# Substitutions in a minibinder against a BLUF domain-containing protein

Target, a BLUF domain-containing protein: MPHTLCYVSSAKSSLTDLDIDHLFRVNKRNNTKYGISGILVYNYGNFLQILEGDKQTIYFLFEKISQDSRHNNIIKLIDASTDEHIFEGYDSGFVIVENSKKLNQLKKYLDWVKEAELNTVDKIINIVENFIVKK

Starting minibinder: HDPFAGIRRQLAEMRRIARANGNDPDMVTLVDDHEAKLAEQMAKNISDKEVRQFEGVLDMVKVIFNQIYRDLQ

The predicted pose of the binder on its target:
């Protein structure tokens, strides 16, 4: 059954840029391997991740994510069955968003998705837009 | 100095609102998650930078909480 899970978390302050880059590569590889679309956004020391795909596969991955010592303060924001995958057509299906260029590309994509008037889009767009805004 | 004072005020406000809206289950879940994470952080000796990261996480919880509140109106 199609499902969407969104969570937010804090990267451990001891992580180096290389540690974070390795986390990005492993995360993308695993999600691609398991047929999961979505995004991982890193901003102001925090992660926002959206996973779209099979419900049992998402829960398996989220259990592993929850046990990963490289981040803490993990809170689910969305955990719902959905009929639409927003990010399946975005780039390679799962995208790491870690710099201003990719943040701008993501915003343009979300503006395009809003014009398509998908039911769950407003929540996801609201979450992502609030996450990427400077505080 | 109490680095968690603002976070505690935010939690108290959210719980009051949840109670005023019949303890909506989704609202209560977010408040309970917020409280649990706050308790974990208070038990640790975290830096000011780590407090600011934590505040960023809790701001996102409030975004969803406020969406639920608007939907109930």
């Amino acid at each position: 059954m199609p499902h969407t899970l969104c969570y937010v978390s804090s990267a451990k302050s001891s992580l180096t840029d290389l540690d974070i880059d390795h986390l990005f590569r492993v995360n993308k590889r695993n999600n691609t391997k398991y047929g999961i679309s979505g995004i991982l956004v890193y901003n102001y020391g925090n992660f926002l991740q959206i996973l779209e795909g099979d419900k049992q596969t998402i829960y398996f991955l989220f259990e592993k994510i929850s046990q990963d010592s490289r981040h803490n303060n993990i809170i689910k924001l969305i955990d719902a069955s959905t009929d639409e995958h927003i990010f399946e057509g975005y780039d390679s299906g799962f995208v790491i968003v870690e710099n201003s260029k990719k943040l701008n590309q993501l915003k343009k994509y979300l503006d395009w998705v809003k014009e398509a008037e998908l039911n769950t889009v407003d929540k996801i767009i609201n979450i992502v837009e609030n996450f990427i805004v400077k505080k | 100095h109490d680095p968690f004072a603002g976070i505690r005020r935010q939690l108290a406000e959210m719980r009051r609102i949840a109670r005023a809206n019949g303890n909506d289950p989704d609202m209560v879940t977010l408040v309970d998650d917020h409280e649990a994470k706050l308790a974990e952080q208070m038990a640790k000796n975290i830096s000011d930078k780590e407090v600011r990261q934590f505040e960023g996480v809790l701001d996102m919880v409030k975004v969803i909480f406020n969406q639920i509140y608007r939907d109930l109106q």

All structures and effects described here are predictions, and none rests on a binding measurement.

## Gln67Pro

Gln67, in the binder's third helix, lies against target Lys123 and hydrogen-bonds to Asn126. With proline here, predicted affinity falls sharply, and no reliable bound arrangement emerges. Proline cannot make that side-chain bond and, lacking a backbone NH, probably disturbs the helix.

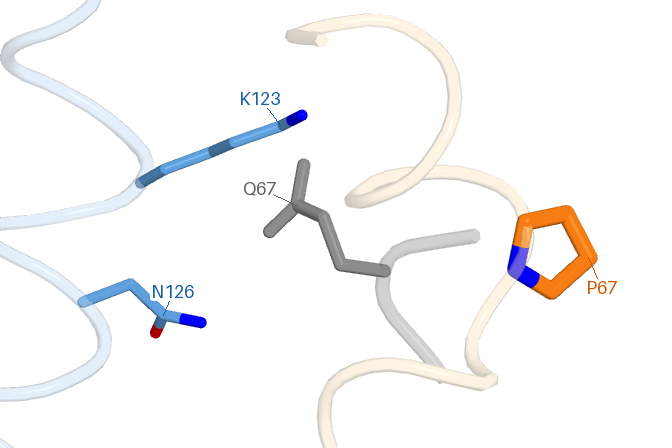
Gln67Pro overlaid on the earlier pose near Lys123 and Asn126, with the old side chain gray, the new one orange and target residues blue. Only one of the repeated predictions is pictured each time, with dashes for its possible hydrogen bonds; the text goes by what most predictions agree on, which may be fewer bonds.

## Val57Ser, Asp59Trp and Met60Val

In the same helix, Val57 contacts target Val8, Ser9 and Ile75, Asp59 grazes Lys135, and Met60 spans Val8, Ile127, Asn130 and Phe131. Computed binding goes far down. Ser57 keeps only Val8 and Val60 only Phe131, while Trp59 reaches Asn130 and Lys135. Reduced hydrophobic packing is a plausible cause, though the three effects cannot be separated.

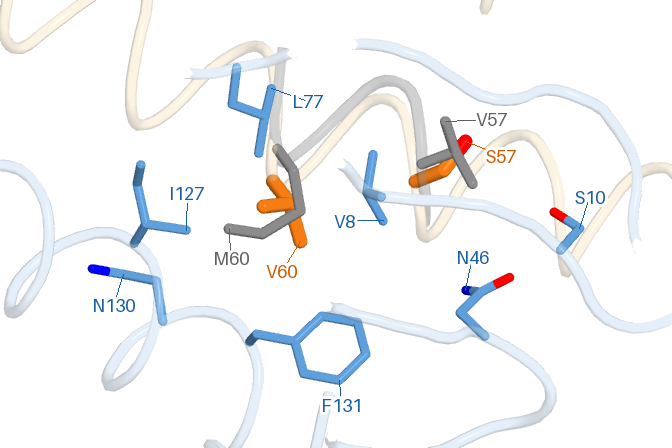
Met60Val and Val57Ser, with target residues including Val8, Ile127, Asn130 and Phe131.

## Met60Ile

This design alters only binder Met60, with its broad, mostly nonpolar contacts. The modelled interaction gets weaker. Ile60 retains target Asn130 and Phe131 and gains Leu77, but loses Val8 and Ile127, while binder Val57 loses Ser9 and Ile75. The shorter, branched side chain may fit less well in these surroundings.

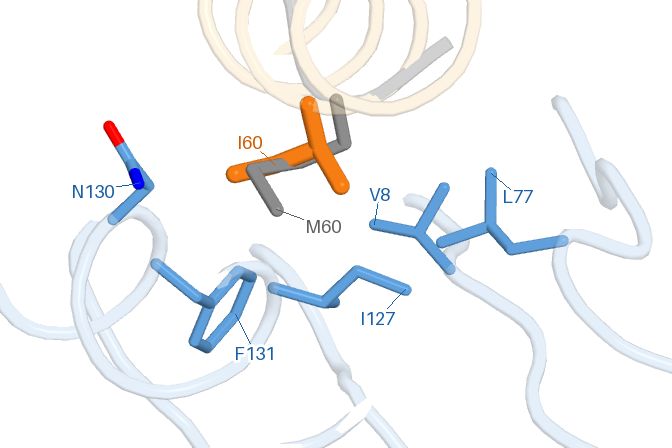
Met60Ile among target Val8, Leu77, Ile127, Asn130 and Phe131.

## Lys37Arg, Asp59Thr and Arg70Met

Lys37, in the binder's second helix, rests on target Asn73 and Ile75; Asp59 and Arg70 only brush Lys135 and Asn126, respectively. The design is far inferior by the score. The binder shifts, none of the new residues holds a steady contact, and binder Gln41 loses its hydrogen bond to Asn73. Losing the Lys37 packing may contribute.

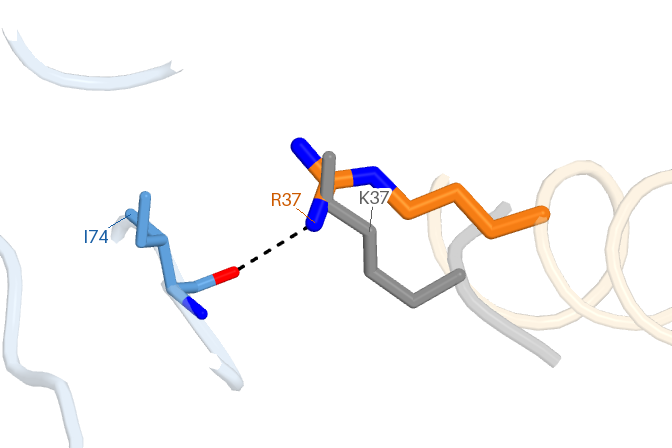
Lys37Arg near target Ile74, with the old binder overlaid on the new pose.

## Val61Thr

Val61, in the binder's third helix, packs against target Ile75. Replacing one methyl with a hydroxyl makes predicted affinity rise, and this becomes the best design so far. Thr61 only skims Ile75 and Leu77, and the bond from binder Gln41 to Asn73 disappears, so the contacts do not explain the gain.

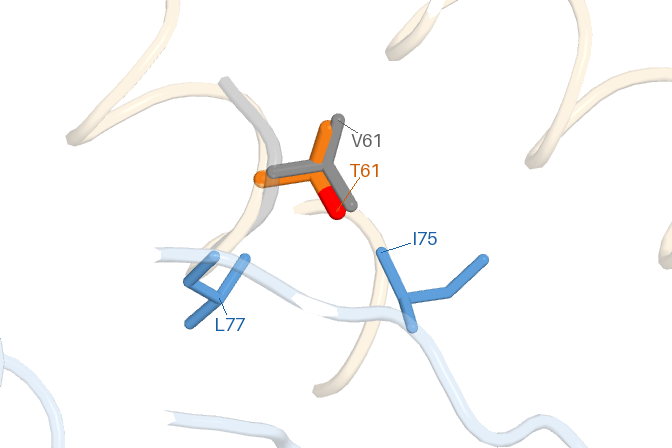
Val61Thr beside target Ile75 and Leu77.

## Asp33Lys, Glu50Asn and Asp59Glu

With Thr61 carried forward, binder Asp33 grazes target Ile75, Glu50 hydrogen-bonds to Ser13, and Asp59 forms a salt bridge with Lys135. Computed binding goes down steeply. Lys33 puts a positive charge near target Lys76, Asn50 hardly reaches Ser13, and Glu59 loses the bridge. Repulsion and lost polar contacts could each contribute.

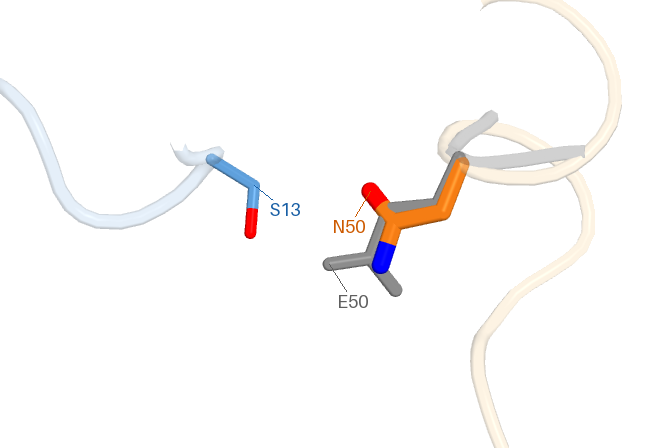
Glu50Asn next to target Ser13.

## Gly56Ala

Gly56, in the binder's third helix, makes only marginal contact with target Asn46. The alanine design is inferior by the score. Its methyl brushes Asn46 and Lys135. Alanine usually stabilizes helices relative to glycine, and these faint contacts leave the decline unexplained.

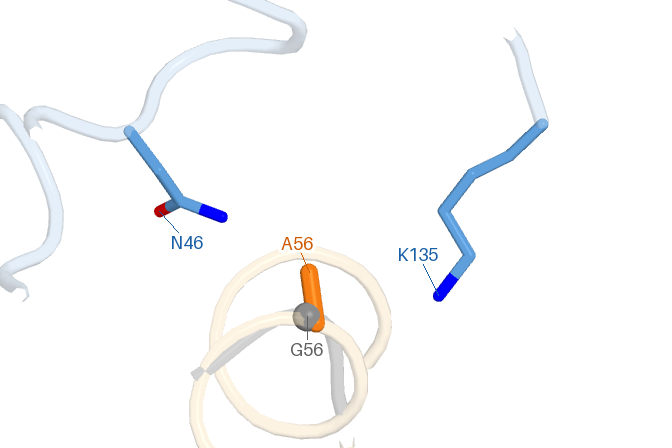
Gly56Ala near target Asn46 and Lys135.

## Gly56Leu

The same binder glycine, at the fringe of target Asn46, now becomes leucine. Predicted affinity is essentially unchanged, and glycine stays. Leu56 packs against Tyr44 and Lys135, and binder Gln41 regains its bond, but Val57 loses Ser9. The new packing may offset a cost of filling this position; size alone cannot explain why alanine fares worse.

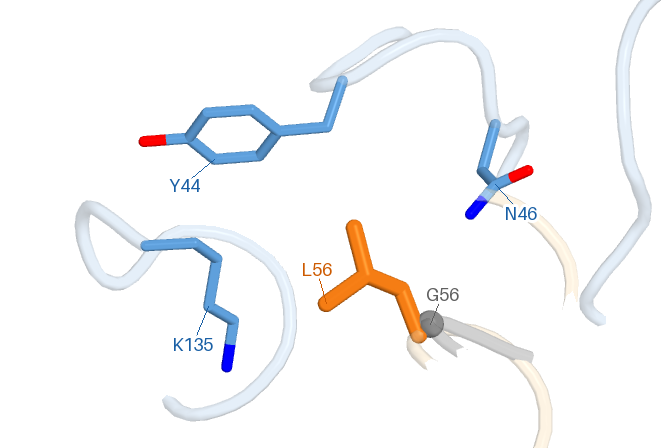
Gly56Leu with target Tyr44, Asn46 and Lys135.

## Ile17Glu, Phe54Leu and Met60Ile

Ile17, in the binder's first helix, has no lasting target contact. Phe54 lies on target Asn73, and Met60 covers Val8, Ile127, Asn130 and Phe131. The modelled interaction gets stronger, and all three substitutions join Thr61 in the best design so far.

Glu17 stays off the interface, Leu54 keeps Asn73, Ile60 contacts Asn130 and Phe131, and binder Gln41 bonds to Asn73 again. No single substitution can take the credit. Met60Ile was unfavorable alone, so either its companions outweigh it or its effect depends on neighbors such as Thr61.

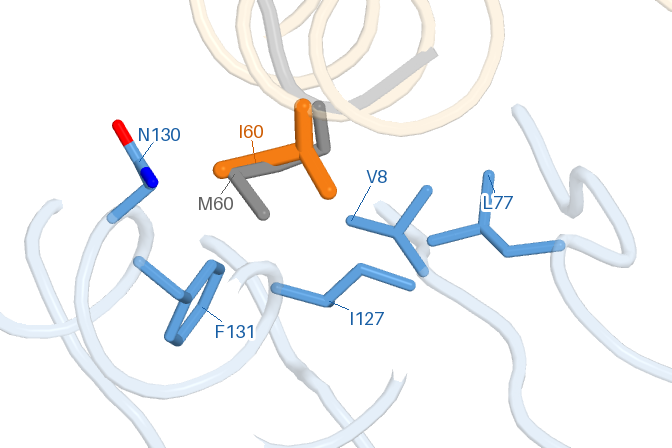
Met60Ile with target Val8, Leu77, Ile127, Asn130 and Phe131.

## Gln53His, Thr61Phe and Gln67Asp

Binder Gln53 packs on target Ser10 and Gly45, hydrogen-bonds to the backbones of Ala11 and Gly45, and bonds through its own backbone to Asn46. Thr61 skims Ile75 and Leu77, while Gln67 engages Lys123 and Asn126. Predicted affinity falls heavily, with no dependable pose. Replacing both glutamines may break their hydrogen bonds, and phenylalanine may crowd the interface.

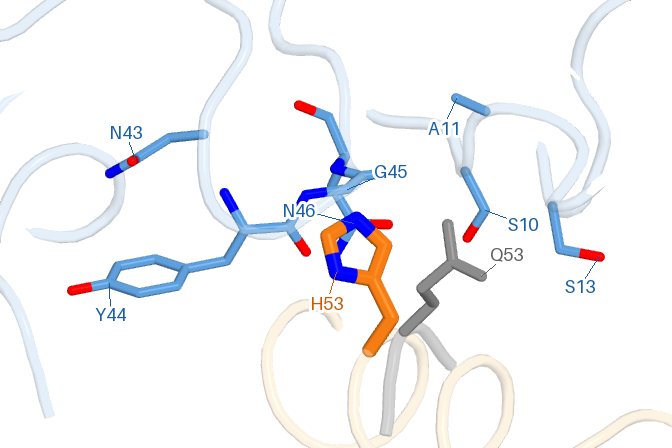
Gln53His overlaid on the earlier pose, near target Ser10, Ala11, Gly45 and Asn46.

## Gln41Ser, Glu50Ser and Gln53Lys

These three binder residues hydrogen-bond to target loops: Gln41 to Asn73, Glu50 to Ser13, and Gln53 to Ala11, Gly45 and the adjoining Asn46. The modelled interaction gets much weaker. Both serines appear too short to keep their bonds. Lys53 preserves most contacts but loses the bond to Gly45, and binder Ile64 leaves Leu77. The polar losses probably add up.

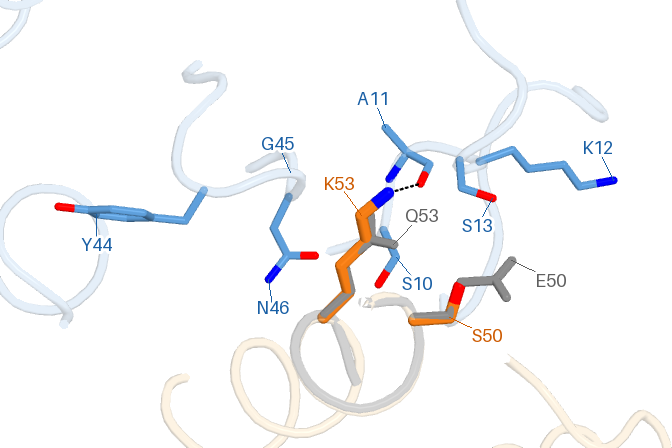
Gln53Lys and Glu50Ser, with target residues including Ser10, Ala11, Ser13, Gly45 and Asn46.

## Gln67Pro in the Thr61, Glu17, Leu54 and Ile60 background

Binder Gln67 still contacts target Lys123 and bonds to Asn126. With proline, computed binding again goes far down. Pro67 has no steady partner, and binder Tyr69 now meets those two target residues instead, suggesting a distorted helix end.

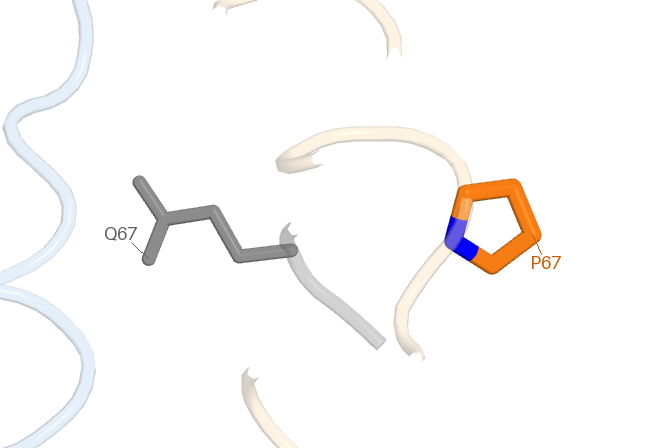
Gln67Pro, with the old binder overlaid on the new pose and no target residue near enough to draw.

## Ile64Arg

Ile64, in the binder's third helix, packs against target Leu77, Lys123 and Ile127. The arginine design is superior by the score and becomes the best design so far.

Arg64 keeps Leu77 and Ile127, adds Ile78, and hydrogen-bonds to the Leu77 backbone. Binder Gln67 gains a bond to the Lys123 backbone, and Asp71 forms a salt bridge with that lysine, although Val63 loses Asn126. Arginine probably suits this site because its hydrocarbon stem preserves packing while its tip reaches a backbone carbonyl.

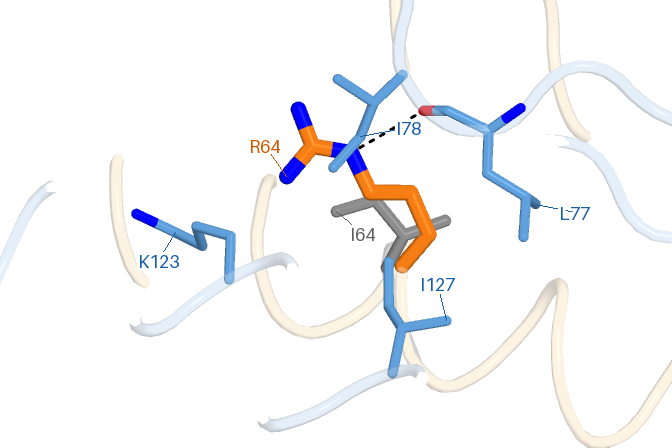
Ile64Arg among target Leu77, Ile78, Lys123 and Ile127.

## Asp33Ser, Gln41Asn and Leu54Val

Binder Asp33 brushes target Ile75, Gln41 bonds to Asn73, and Leu54 packs on Asn73. Computed binding stays about level, and the substitutions are not kept. Ser33 still brushes Ile75 and Asn41 preserves the bond, which may explain the tolerance. Val54 only grazes Ser10 and Asn73, and binder Lys37 loses Ile75.

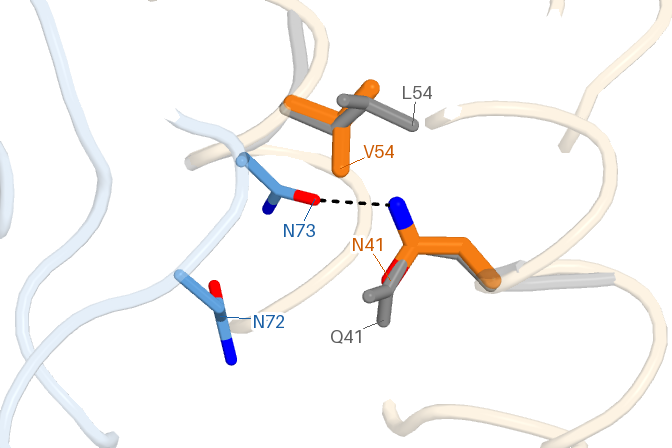
Gln41Asn and Leu54Val near target Asn72 and Asn73.

## Ile60Asp

Binder Ile60 now sits against target Val8, Asn130 and Phe131. With aspartate, predicted affinity falls drastically and no convincing complex forms. Burying a carboxylate on this largely nonpolar patch would strip it of water with little in return.

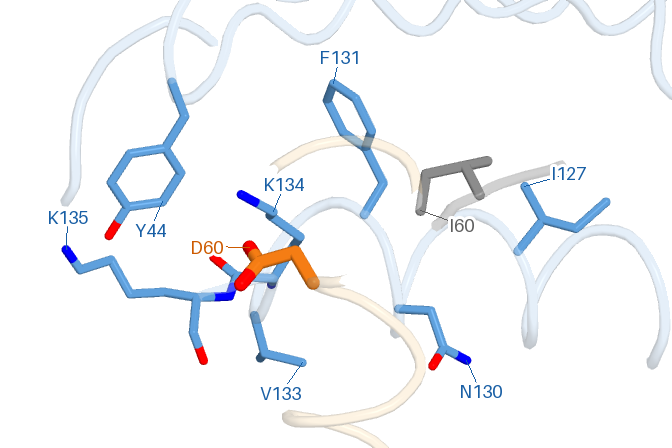
Ile60Asp overlaid on the earlier pose, near target residues including Ile127, Asn130 and Phe131.

## Lys49Arg

Lys49, in the binder's third helix, only just reaches target Ser13. The modelled interaction holds steady, and lysine is retained. Arg49 makes no lasting contact, as might be expected for a charge-preserving change at the rim.

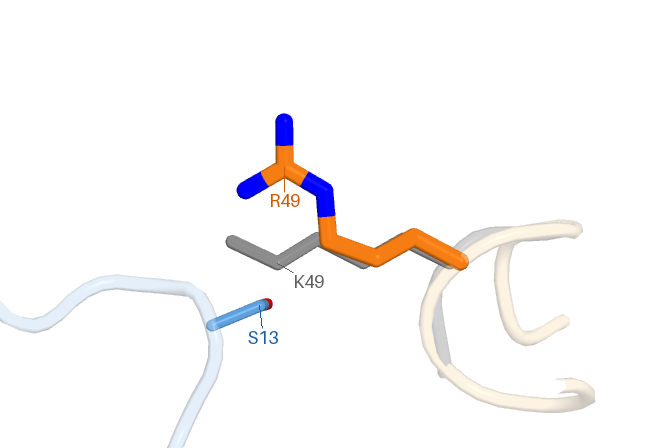
Lys49Arg near target Ser13.

## The resulting design

The best design overall carries Ile17Glu, Phe54Leu, Met60Ile, Val61Thr and Ile64Arg. Its interface is confidently modelled, and its predicted affinity is far above that of the starting binder.

Final minibinder: HDPFAGIRRQLAEMRREARANGNDPDMVTLVDDHEAKLAEQMAKNISDKEVRQLEGVLDITKVRFNQIYRDLQ

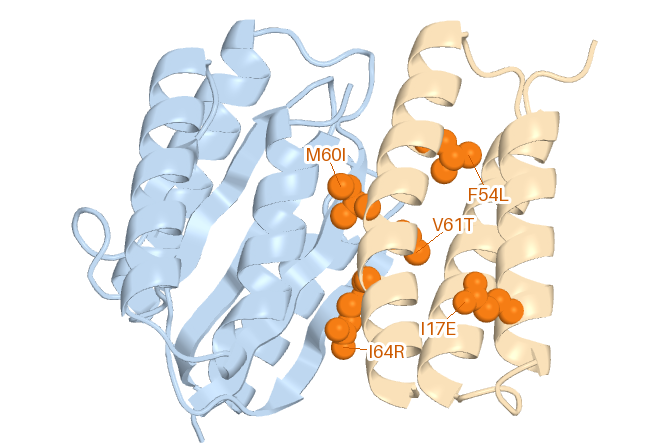
The final complex, with the target pale blue, the binder pale orange and side chains that differ from the start as orange spheres.

## What the predictions favor against this target

The predictions favor an intact third helix with a nonpolar center. Binder Val57 covers target Val8 and Ser9, methionine or isoleucine at 60 meets Phe131, depending on context, and Val63 lies on Ile127 and Asn130. At 61, threonine is preferred to valine. At 64, arginine combines packing with a bond to the target's Leu77 backbone.

Polar side chains with sufficient reach flank this center: binder Glu50 for target Ser13, Gln53 for the Ala11 and Gly45 backbones, Gln67 for Lys123 and Asn126, and Asp71 for Lys123. From the second helix, His34 and Lys37 rest on target Ile75, and an amide at 41 bonds to Asn73, which Leu54 also contacts.

The clearest things to avoid are proline at 67 and aspartate at 60, with a smaller penalty for alanine at 56. On evidence from combined substitutions only, the predictions also disfavor shortening Glu50, replacing Gln53, shrinking Val57 and Met60 together, and placing a positive charge near target Lys76.